The target is a bacterial macro domain-containing protein: MHIEKLEPGEVFVFGANATGAHGAGAARTAYEKFGAVWGQGNGLQGQSYGIDTMSGREVMAREVDVFLDFARQHPELTFLVTPIGCGIAGYTPAEVAPLFGDVPENVVLPEQFTEVLGD

The starting antibody Fv, with heavy (H:) and light (L:) chains each numbered sequentially, is: VH: QVQLVQSGGGVVQPRRSLRLSCAASGFTFSKYRMHWVRQAPGKGLEWVAVIKRKPSKKYYADSVKGRFTVSRDNSKNTLYLQMNSLRAEDTSVYYCARANFYRRGGYYRDEYFDTWGQGTLVTVSS VL: QPVLTQPPSASGSPGQRVTISCSGSSSNMRRVYINWYQQLPGTAPKLLIYSNDKRPSGVPDRFSGSKSGTSASLAISGLQSEDEAVYYCAAKKAPNSKSVVFGGGTKLTVL

Structure prediction before any mutation:
Amino acid sequence: MHIEKLEPGEVFVFGANATGAHGAGAARTAYEKFGAVWGQGNGLQGQSYGIDTMSGREVMAREVDVFLDFARQHPELTFLVTPIGCGIAGYTPAEVAPLFGDVPENVVLPEQFTEVLGD
Amino acid sequence: QVQLVQSGGGVVQPRRSLRLSCAASGFTFSKYRMHWVRQAPGKGLEWVAVIKRKPSKKYYADSVKGRFTVSRDNSKNTLYLQMNSLRAEDTSVYYCARANFYRRGGYYRDEYFDTWGQGTLVTVSS
Amino acid sequence: QPVLTQPPSASGSPGQRVTISCSGSSSNMRRVYINWYQQLPGTAPKLLIYSNDKRPSGVPDRFSGSKSGTSASLAISGLQSEDEAVYYCAAKKAPNSKSVVFGGGTKLTVL
Repeated sequence: MHIEKLEPGEVFVFGANATGAHGAGAARTAYEKFGAVWGQGNGLQGQSYGIDTMSGREVMAREVDVFLDFARQHPELTFLVTPIGCGIAGYTPAEVAPLFGDVPENVVLPEQFTEVLGD
Repeated sequence: QVQLVQSGGGVVQPRRSLRLSCAASGFTFSKYRMHWVRQAPGKGLEWVAVIKRKPSKKYYADSVKGRFTVSRDNSKNTLYLQMNSLRAEDTSVYYCARANFYRRGGYYRDEYFDTWGQGTLVTVSS
Repeated sequence: QPVLTQPPSASGSPGQRVTISCSGSSSNMRRVYINWYQQLPGTAPKLLIYSNDKRPSGVPDRFSGSKSGTSASLAISGLQSEDEAVYYCAAKKAPNSKSVVFGGGTKLTVL
């Protein structure tokens, strides 16, 4: 999935590190195009949302749960999830997709994850 | 040729049960999401239930939740709808449908029903 | 109830062009696709248009679909007597919704 442009109400969900150093991959795209804030690791930032994928599997799992709860509280927004954790963080879609087993209706998963989930 | 052949309908009293079957052929059944859609006499189409490729992933319309159970047996290429605690308002022609998806260059995915069974009438007479 | 609104009926003469509208009341309509199903009398529905404007194999090109914002349209040109049917639009309630919503249906009469 390659996301070049967002409509109002769309949110780009990217893999971040804890320090908010958005220098490469999807994090750089979020910083350059979608309002991610240098120095902010996780959470809503402009039209983007950061999930810490660089601090280990347990942190990533909690960060995904926090994201999903946020998405449930904001049904007016649509969240476009990139293959978080599958770039620099080095996880496979088979390792990450199960964290998104049951998502709210306003969360759009990448094909790599829907393939694993049998969606 | 992709085909869905339905069976199991009939006339039944309220609060009784009925099980519908939908036999698939001409495609790899286990790779497809399946739905049930119903149509009351003289009325429009109403979505009832979905079962994903993972048979434990099932979802229902509120009107049937807790009373109906969708299931699939991939070894028999068959989709089922178990209908319990039937009510007069459940009287409908029930269709099984195969879902397909379209995503080309975009982030949003369409889900559409590319094949329908012939329909099975269920009449719940009070 | 999420609502896809269709006119209850439409009519046209052989050879003419008719259109059937489908409008939603939710902002989610901008982020979902519209599909169209044809139901001939006494038969199961048949896929006519998917992904707003695409025709499956075997559907004549005189059937076309379009979508703009929260509104969609099915157009039938060169109207024929066998086009007499009920036409349903359908969509997901939201981009990743588990459920499908159907319009109320439009009964097309060919005069």

All structures and changes in binding described here are predictions, not measurements.

Q: Would L:P95L be a predicted gain or loss for binding to the target?

A: A loss. L:Pro95 in CDR-L3 lightly brushes the target's Thr78, Glu105 and Val108, while leucine keeps only the touch on Thr78. Heavy-chain contacts slip too, including a hydrogen bond from H:Tyr107 to the Lys5 backbone. Proline restricts backbone motion, so it may matter more for loop shape than for direct contact.

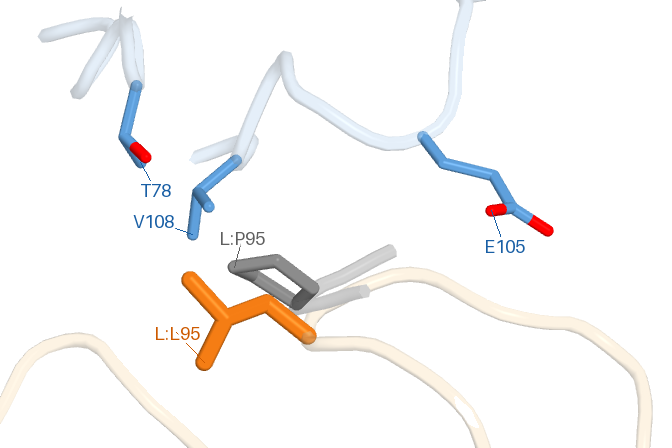
L:P95L near Thr78, Glu105 and Val108, with the old side chain gray, the new one orange and target residues blue. Only one of the repeated predictions is pictured each time, with dashes for its possible hydrogen bonds; the text counts only contacts that most of the models share.

Q: How would you characterise the predicted binding of H:Y59N/H:R103L?

A: Impaired. In CDR-H3, H:Arg103 donates a hydrogen bond to the Leu109 backbone. Leucine cannot, and lies against Glu111 instead. In CDR-H2, H:Asn59 loses the tyrosine's faint contact with Asp102. H:Tyr107 picks up Val81 and Pro110 but lets go of Lys5. A greasy side chain beside an acid seems a poor trade for arginine, though either mutation could be responsible.

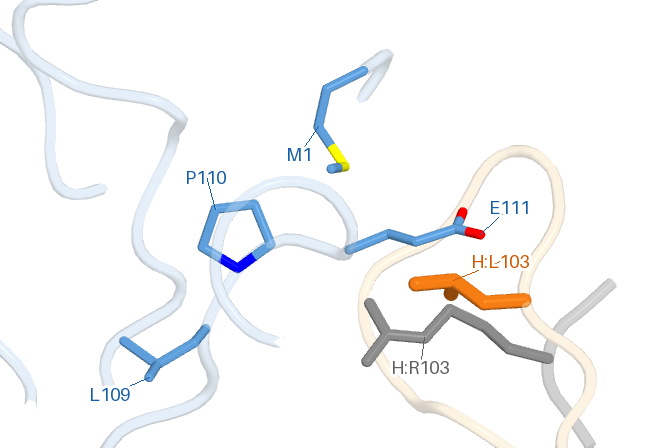
H:R103L with target residues Met1, Leu109, Pro110 and Glu111.

Q: Is H:Y107A/L:N96W predicted to strengthen the hold on the target?

A: No, modelled binding gets far weaker, and the antibody can no longer be placed reliably. In the current lead, still the starting design, H:Tyr107 of CDR-H3 rests against hydrophobic Met1, Ile3 and Leu80, while L:Asn96 of CDR-L3 hydrogen-bonds to the backbone of Glu105 and Val107. Alanine may leave a gap and tryptophan may crowd a close approach, but their effects cannot be separated.

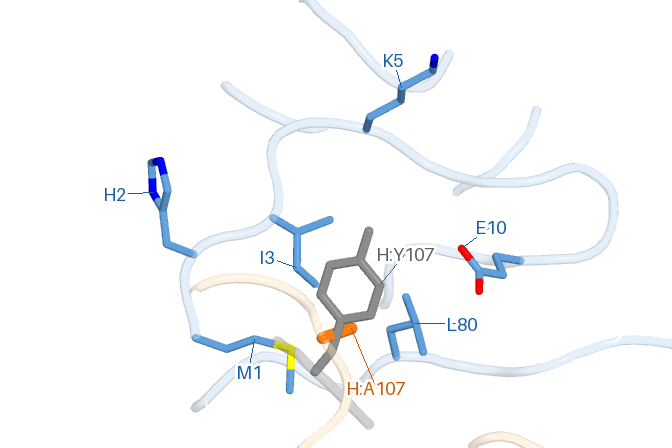
H:Y107A with target residues Met1, His2, Ile3, Lys5, Glu10 and Leu80.

Q: Is the H:Y108F/H:R109H variant expected to hold onto the target as well as before?

A: No, it holds on less well. At CDR-H3 position 108, phenylalanine stays against Leu80 and Val108, but loses Thr78 and lacks the hydroxyl that bonds to Glu10. Next door, histidine fails to replace H:Arg109's hydrogen bond to the Asp119 backbone. The pose shifts, and H:Tyr107 gains contacts with Val81 and Val108. Those gains apparently do not repay the lost polar links.

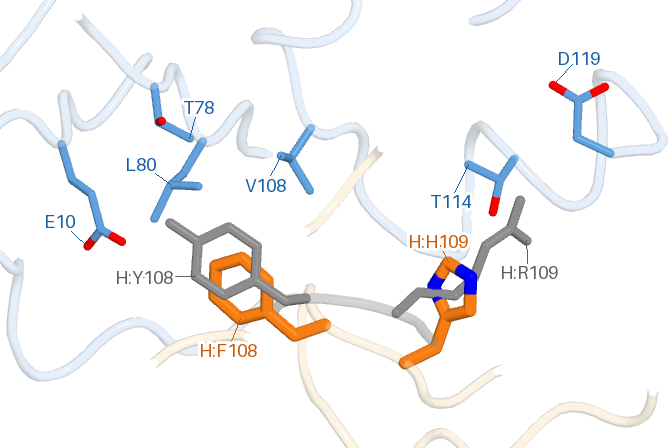
H:Y108F/H:R109H with target residues Glu10, Thr78, Leu80, Val108, Thr114 and Asp119.

Q: Rate H:Y59L: is it predicted to help, hurt or be neutral?

A: It hurts. H:Tyr59 only grazes Asp102, and leucine makes no lasting contact. H:Lys54 leaves Leu117, while H:Arg103 gains a salt bridge to Glu111. These mixed changes do not clearly explain the result, but they suggest that position 59 could have contributed to the earlier H:Y59N/H:R103L loss.

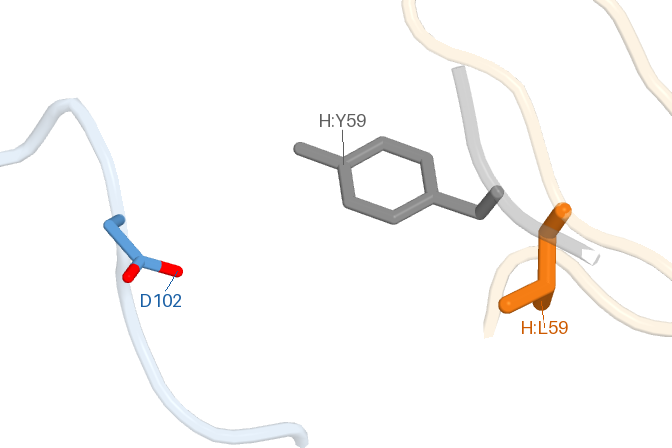
H:Y59L beside the target's Asp102.

Q: Would H:R103E be a gain or a loss in computed binding?

A: A loss. The hydrogen bond to the Leu109 backbone disappears, and the new glutamate puts negative charge close to Glu111. Repulsion probably adds to the cost. Neither leucine nor glutamate offers arginine's hydrogen-bond donors or positive charge, which seem to suit this spot.

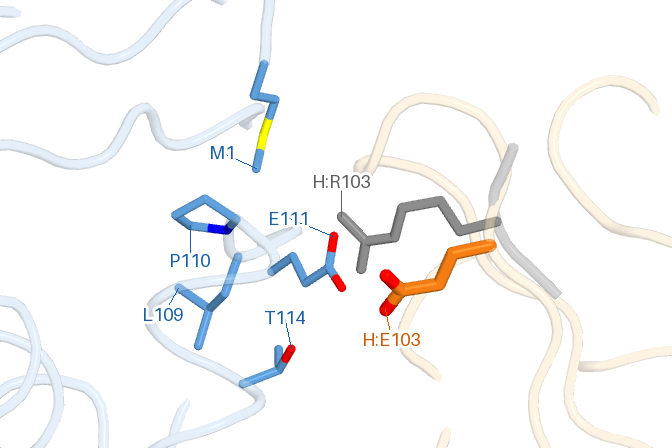
H:R103E with target residues Met1, Leu109, Pro110, Glu111 and Thr114.

Q: What is the modelled binding outcome of H:Y107L/L:K98Y?

A: Impaired binding. H:Leu107 still covers Met1, Ile3 and Leu80, but cannot hydrogen-bond to the Lys5 backbone. In CDR-L3, L:Lys98 skims Val103 and Glu105, and tyrosine skims only Glu105. Nearby, L:Asn96 loses its backbone bond to Glu105, although H:Arg33 gains a salt bridge to Asp119. Hydrophobic contact alone may not be enough at position 107, but the light-chain mutation could also be the cause.

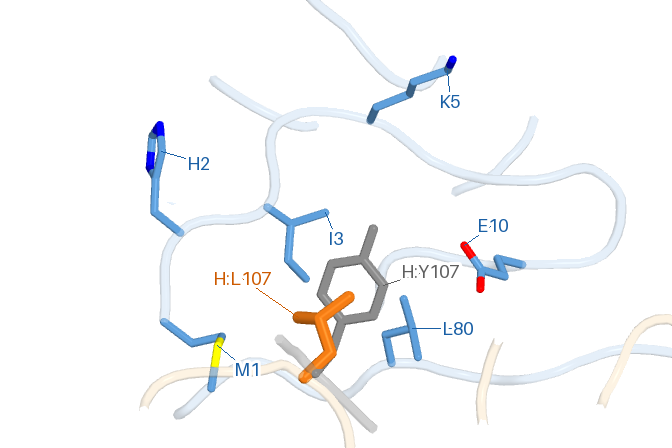
H:Y107L with target residues Met1, His2, Ile3, Lys5, Glu10 and Leu80.

Q: Does H:K52L/L:A94G strengthen the predicted hold on the target?

A: Yes, it strengthens binding, and this variant becomes the current lead. In CDR-H2, H:Lys52 gives up its salt bridge to Asp119, and leucine nestles against that residue. New hydrogen bonds run from H:Arg33 to the Asp119 backbone and from H:Lys57 to the Leu117 backbone. In CDR-L3, L:Gly94 drops alanine's marginal contact with Glu105. Exposed salt bridges are often worth little, so a better fit around the target's tail may outweigh this one, though neither mutation is tested alone.

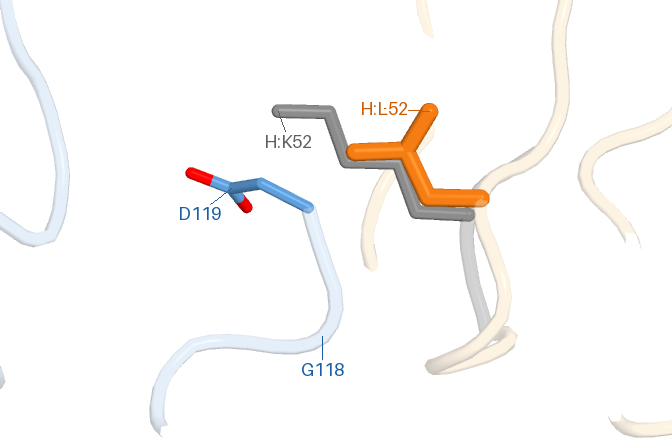
H:K52L beside the target's Gly118 and Asp119.

Q: Does the H:R53L/L:N96S variant still hold on as well in the prediction?

A: Yes, and even better, so both mutations join the current lead. In CDR-H2, H:Leu53 lies against Gly118 as the arginine did, and adds a backbone-to-backbone hydrogen bond with it. L:Ser96 keeps asparagine's bonds to the Glu105 and Val107 backbone while no longer pressing against Val107. H:Arg33 loses its bond to Asp119. Smaller side chains may let the main chains pair more comfortably, but the credit cannot be divided.

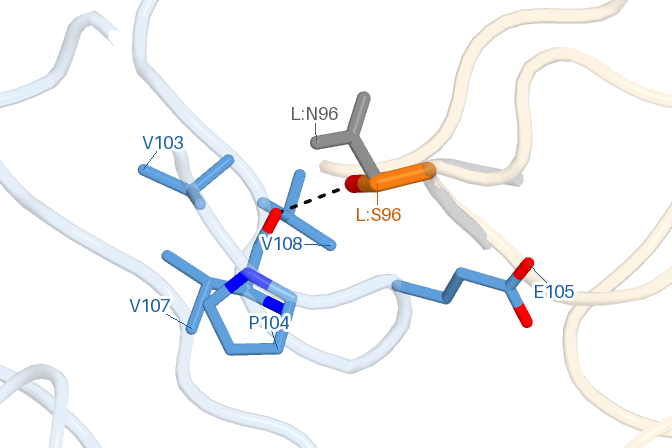
L:N96S with target residues Val103, Pro104, Glu105, Val107 and Val108.

Q: Rate H:Y108R for predicted binding: helps, hurts or neutral?

A: It helps greatly, and is carried into the current lead. Tyrosine bonds to Glu10 and rests against Thr78, Leu80 and Val108. In a shifted pose, arginine instead lies along Glu111, Thr114 and Asp119, hydrogen-bonding to the Asp119 backbone. Backbone pairings form between H:Gly106 and Glu111 and between H:Lys54 and Gly118, and H:Arg33 regains Asp119. In exchange, H:Lys54 releases Val116 and Leu117, and H:Arg109 releases Asp119. A long, positive side chain plausibly suits this acidic region. Unlike phenylalanine earlier, it trades the Glu10 bond for a new foothold.

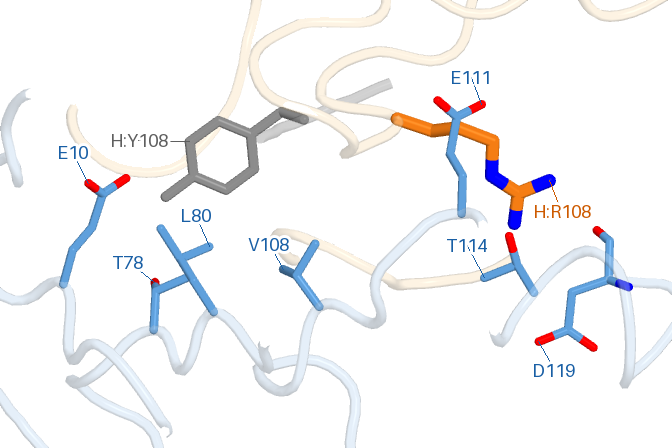
H:Y108R with target residues Glu10, Thr78, Leu80, Val108, Glu111, Thr114 and Asp119.

Q: Would H:R33W be an expected gain or loss for binding?

A: Neither one, so the current lead keeps arginine. In CDR-H1, tryptophan replaces the hydrogen bond to the Asp119 backbone with surface contact on the same residue. H:Leu53 moves from Gly118 to Asp119, and H:Arg108 no longer lies against Asp119. The exchanges seem to cancel out.

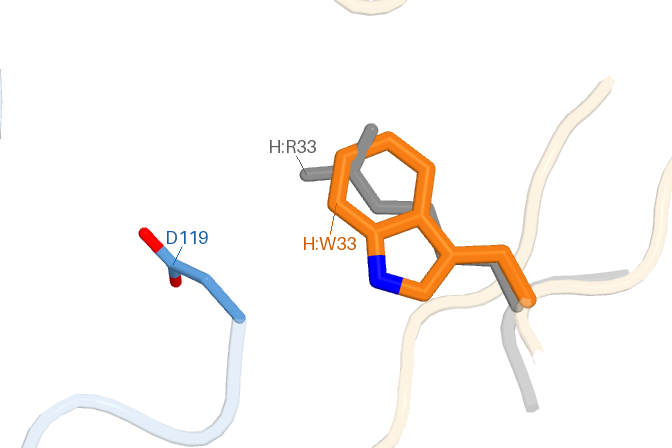
H:R33W beside the target's Asp119.

Q: How does predicted binding come out for L:R30G?

A: Essentially unchanged, and the mutation is not kept. Neither arginine nor glycine at this CDR-L1 position makes lasting contact with the target. Neighbouring L:Arg31 stops leaning on Glu76, at no evident cost.

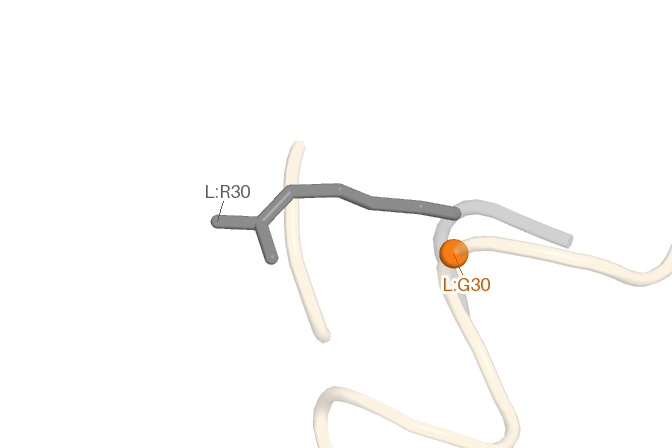
L:R30G, with no target residue close enough to be drawn.

Q: Does H:G105V/H:Y107D strengthen the modelled hold on the target?

A: No, binding gets much weaker. In the current lead, H:Tyr107 sits among Met1, Ile3, Leu80, Val81, Val108, Leu109 and Pro110, and hydrogen-bonds to the Val81 backbone. Aspartate keeps none of this. H:Val105 loses glycine's light touch on Met1 and His2, the H:Gly106 bond to Glu111 breaks, and H:Arg108 loosens. A short, charged side chain is probably ill suited to this hydrophobic patch, though valine may also distort CDR-H3.

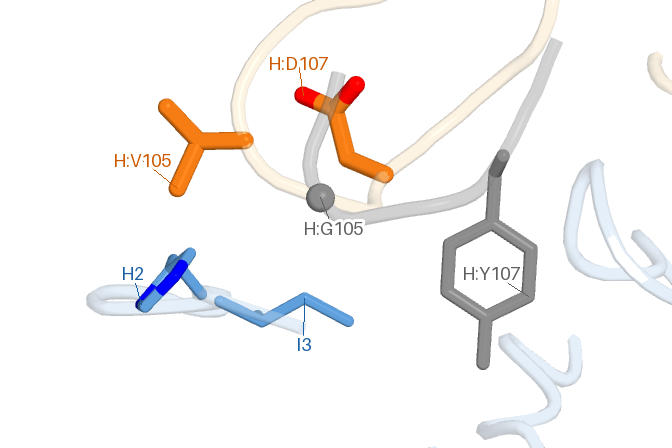
H:Y107D/H:G105V near the target's His2 and Ile3, with the old binder laid onto the new pose.

Q: Is the L:S97H variant predicted to hold onto the target as well as before?

A: Yes, about as well, and the current lead stays. In CDR-L3, histidine remains against Glu105 but loses serine's hydrogen bond to it, and L:Ser96 slips off Val108. That bond seems dispensable, perhaps because water can replace it.

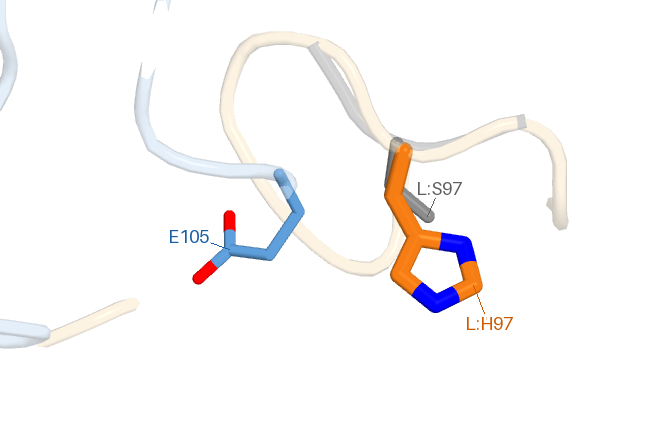
L:S97H beside the target's Glu105.

The best design overall carries H:K52L/H:R53L/H:Y108R/L:A94G/L:N96S. It is predicted to bind far better than the start, with a confidently modelled interface.

Its sequence is: VH: QVQLVQSGGGVVQPRRSLRLSCAASGFTFSKYRMHWVRQAPGKGLEWVAVILLKPSKKYYADSVKGRFTVSRDNSKNTLYLQMNSLRAEDTSVYYCARANFYRRGGYRRDEYFDTWGQGTLVTVSS VL: QPVLTQPPSASGSPGQRVTISCSGSSSNMRRVYINWYQQLPGTAPKLLIYSNDKRPSGVPDRFSGSKSGTSASLAISGLQSEDEAVYYCAAKKGPSSKSVVFGGGTKLTVL

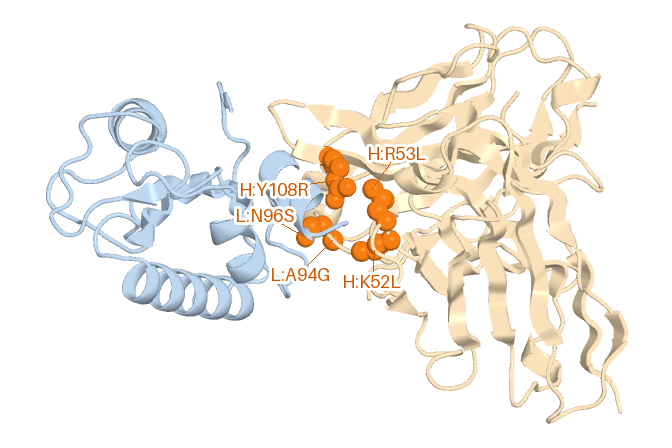
The final complex, with the target pale blue, the binder pale orange and side chains that differ from the start shown as orange spheres.

Q: What does this target want from a binder?

A: The predictions favor a large aromatic side chain with a hydrogen-bond donor, H:Tyr107, on the hydrophobic patch around Met1, Ile3, Leu80 and Val108. Every variant replacing it fares worse, although each carries a second mutation. Around that anchor, they favor positive side chains facing the target's acids: H:Arg103 at Glu111, H:Arg109 at Glu10 and especially H:Arg108 between Glu111 and Asp119.

Backbone hydrogen bonds carry much of the remaining interface. Leucines at H:52 and H:53 accompany a close fit to Gly118 and Asp119, while small L:Ser96, beside L:Pro95, binds the main chain from Pro104 to Val107. The replacements tried at H:33, L:30 and L:97 make little difference.

The predictions argue against negative charge beside Glu111, a small or acidic residue at H:107, and replacing L:Pro95 or H:Tyr59 with leucine, however slight their contacts look.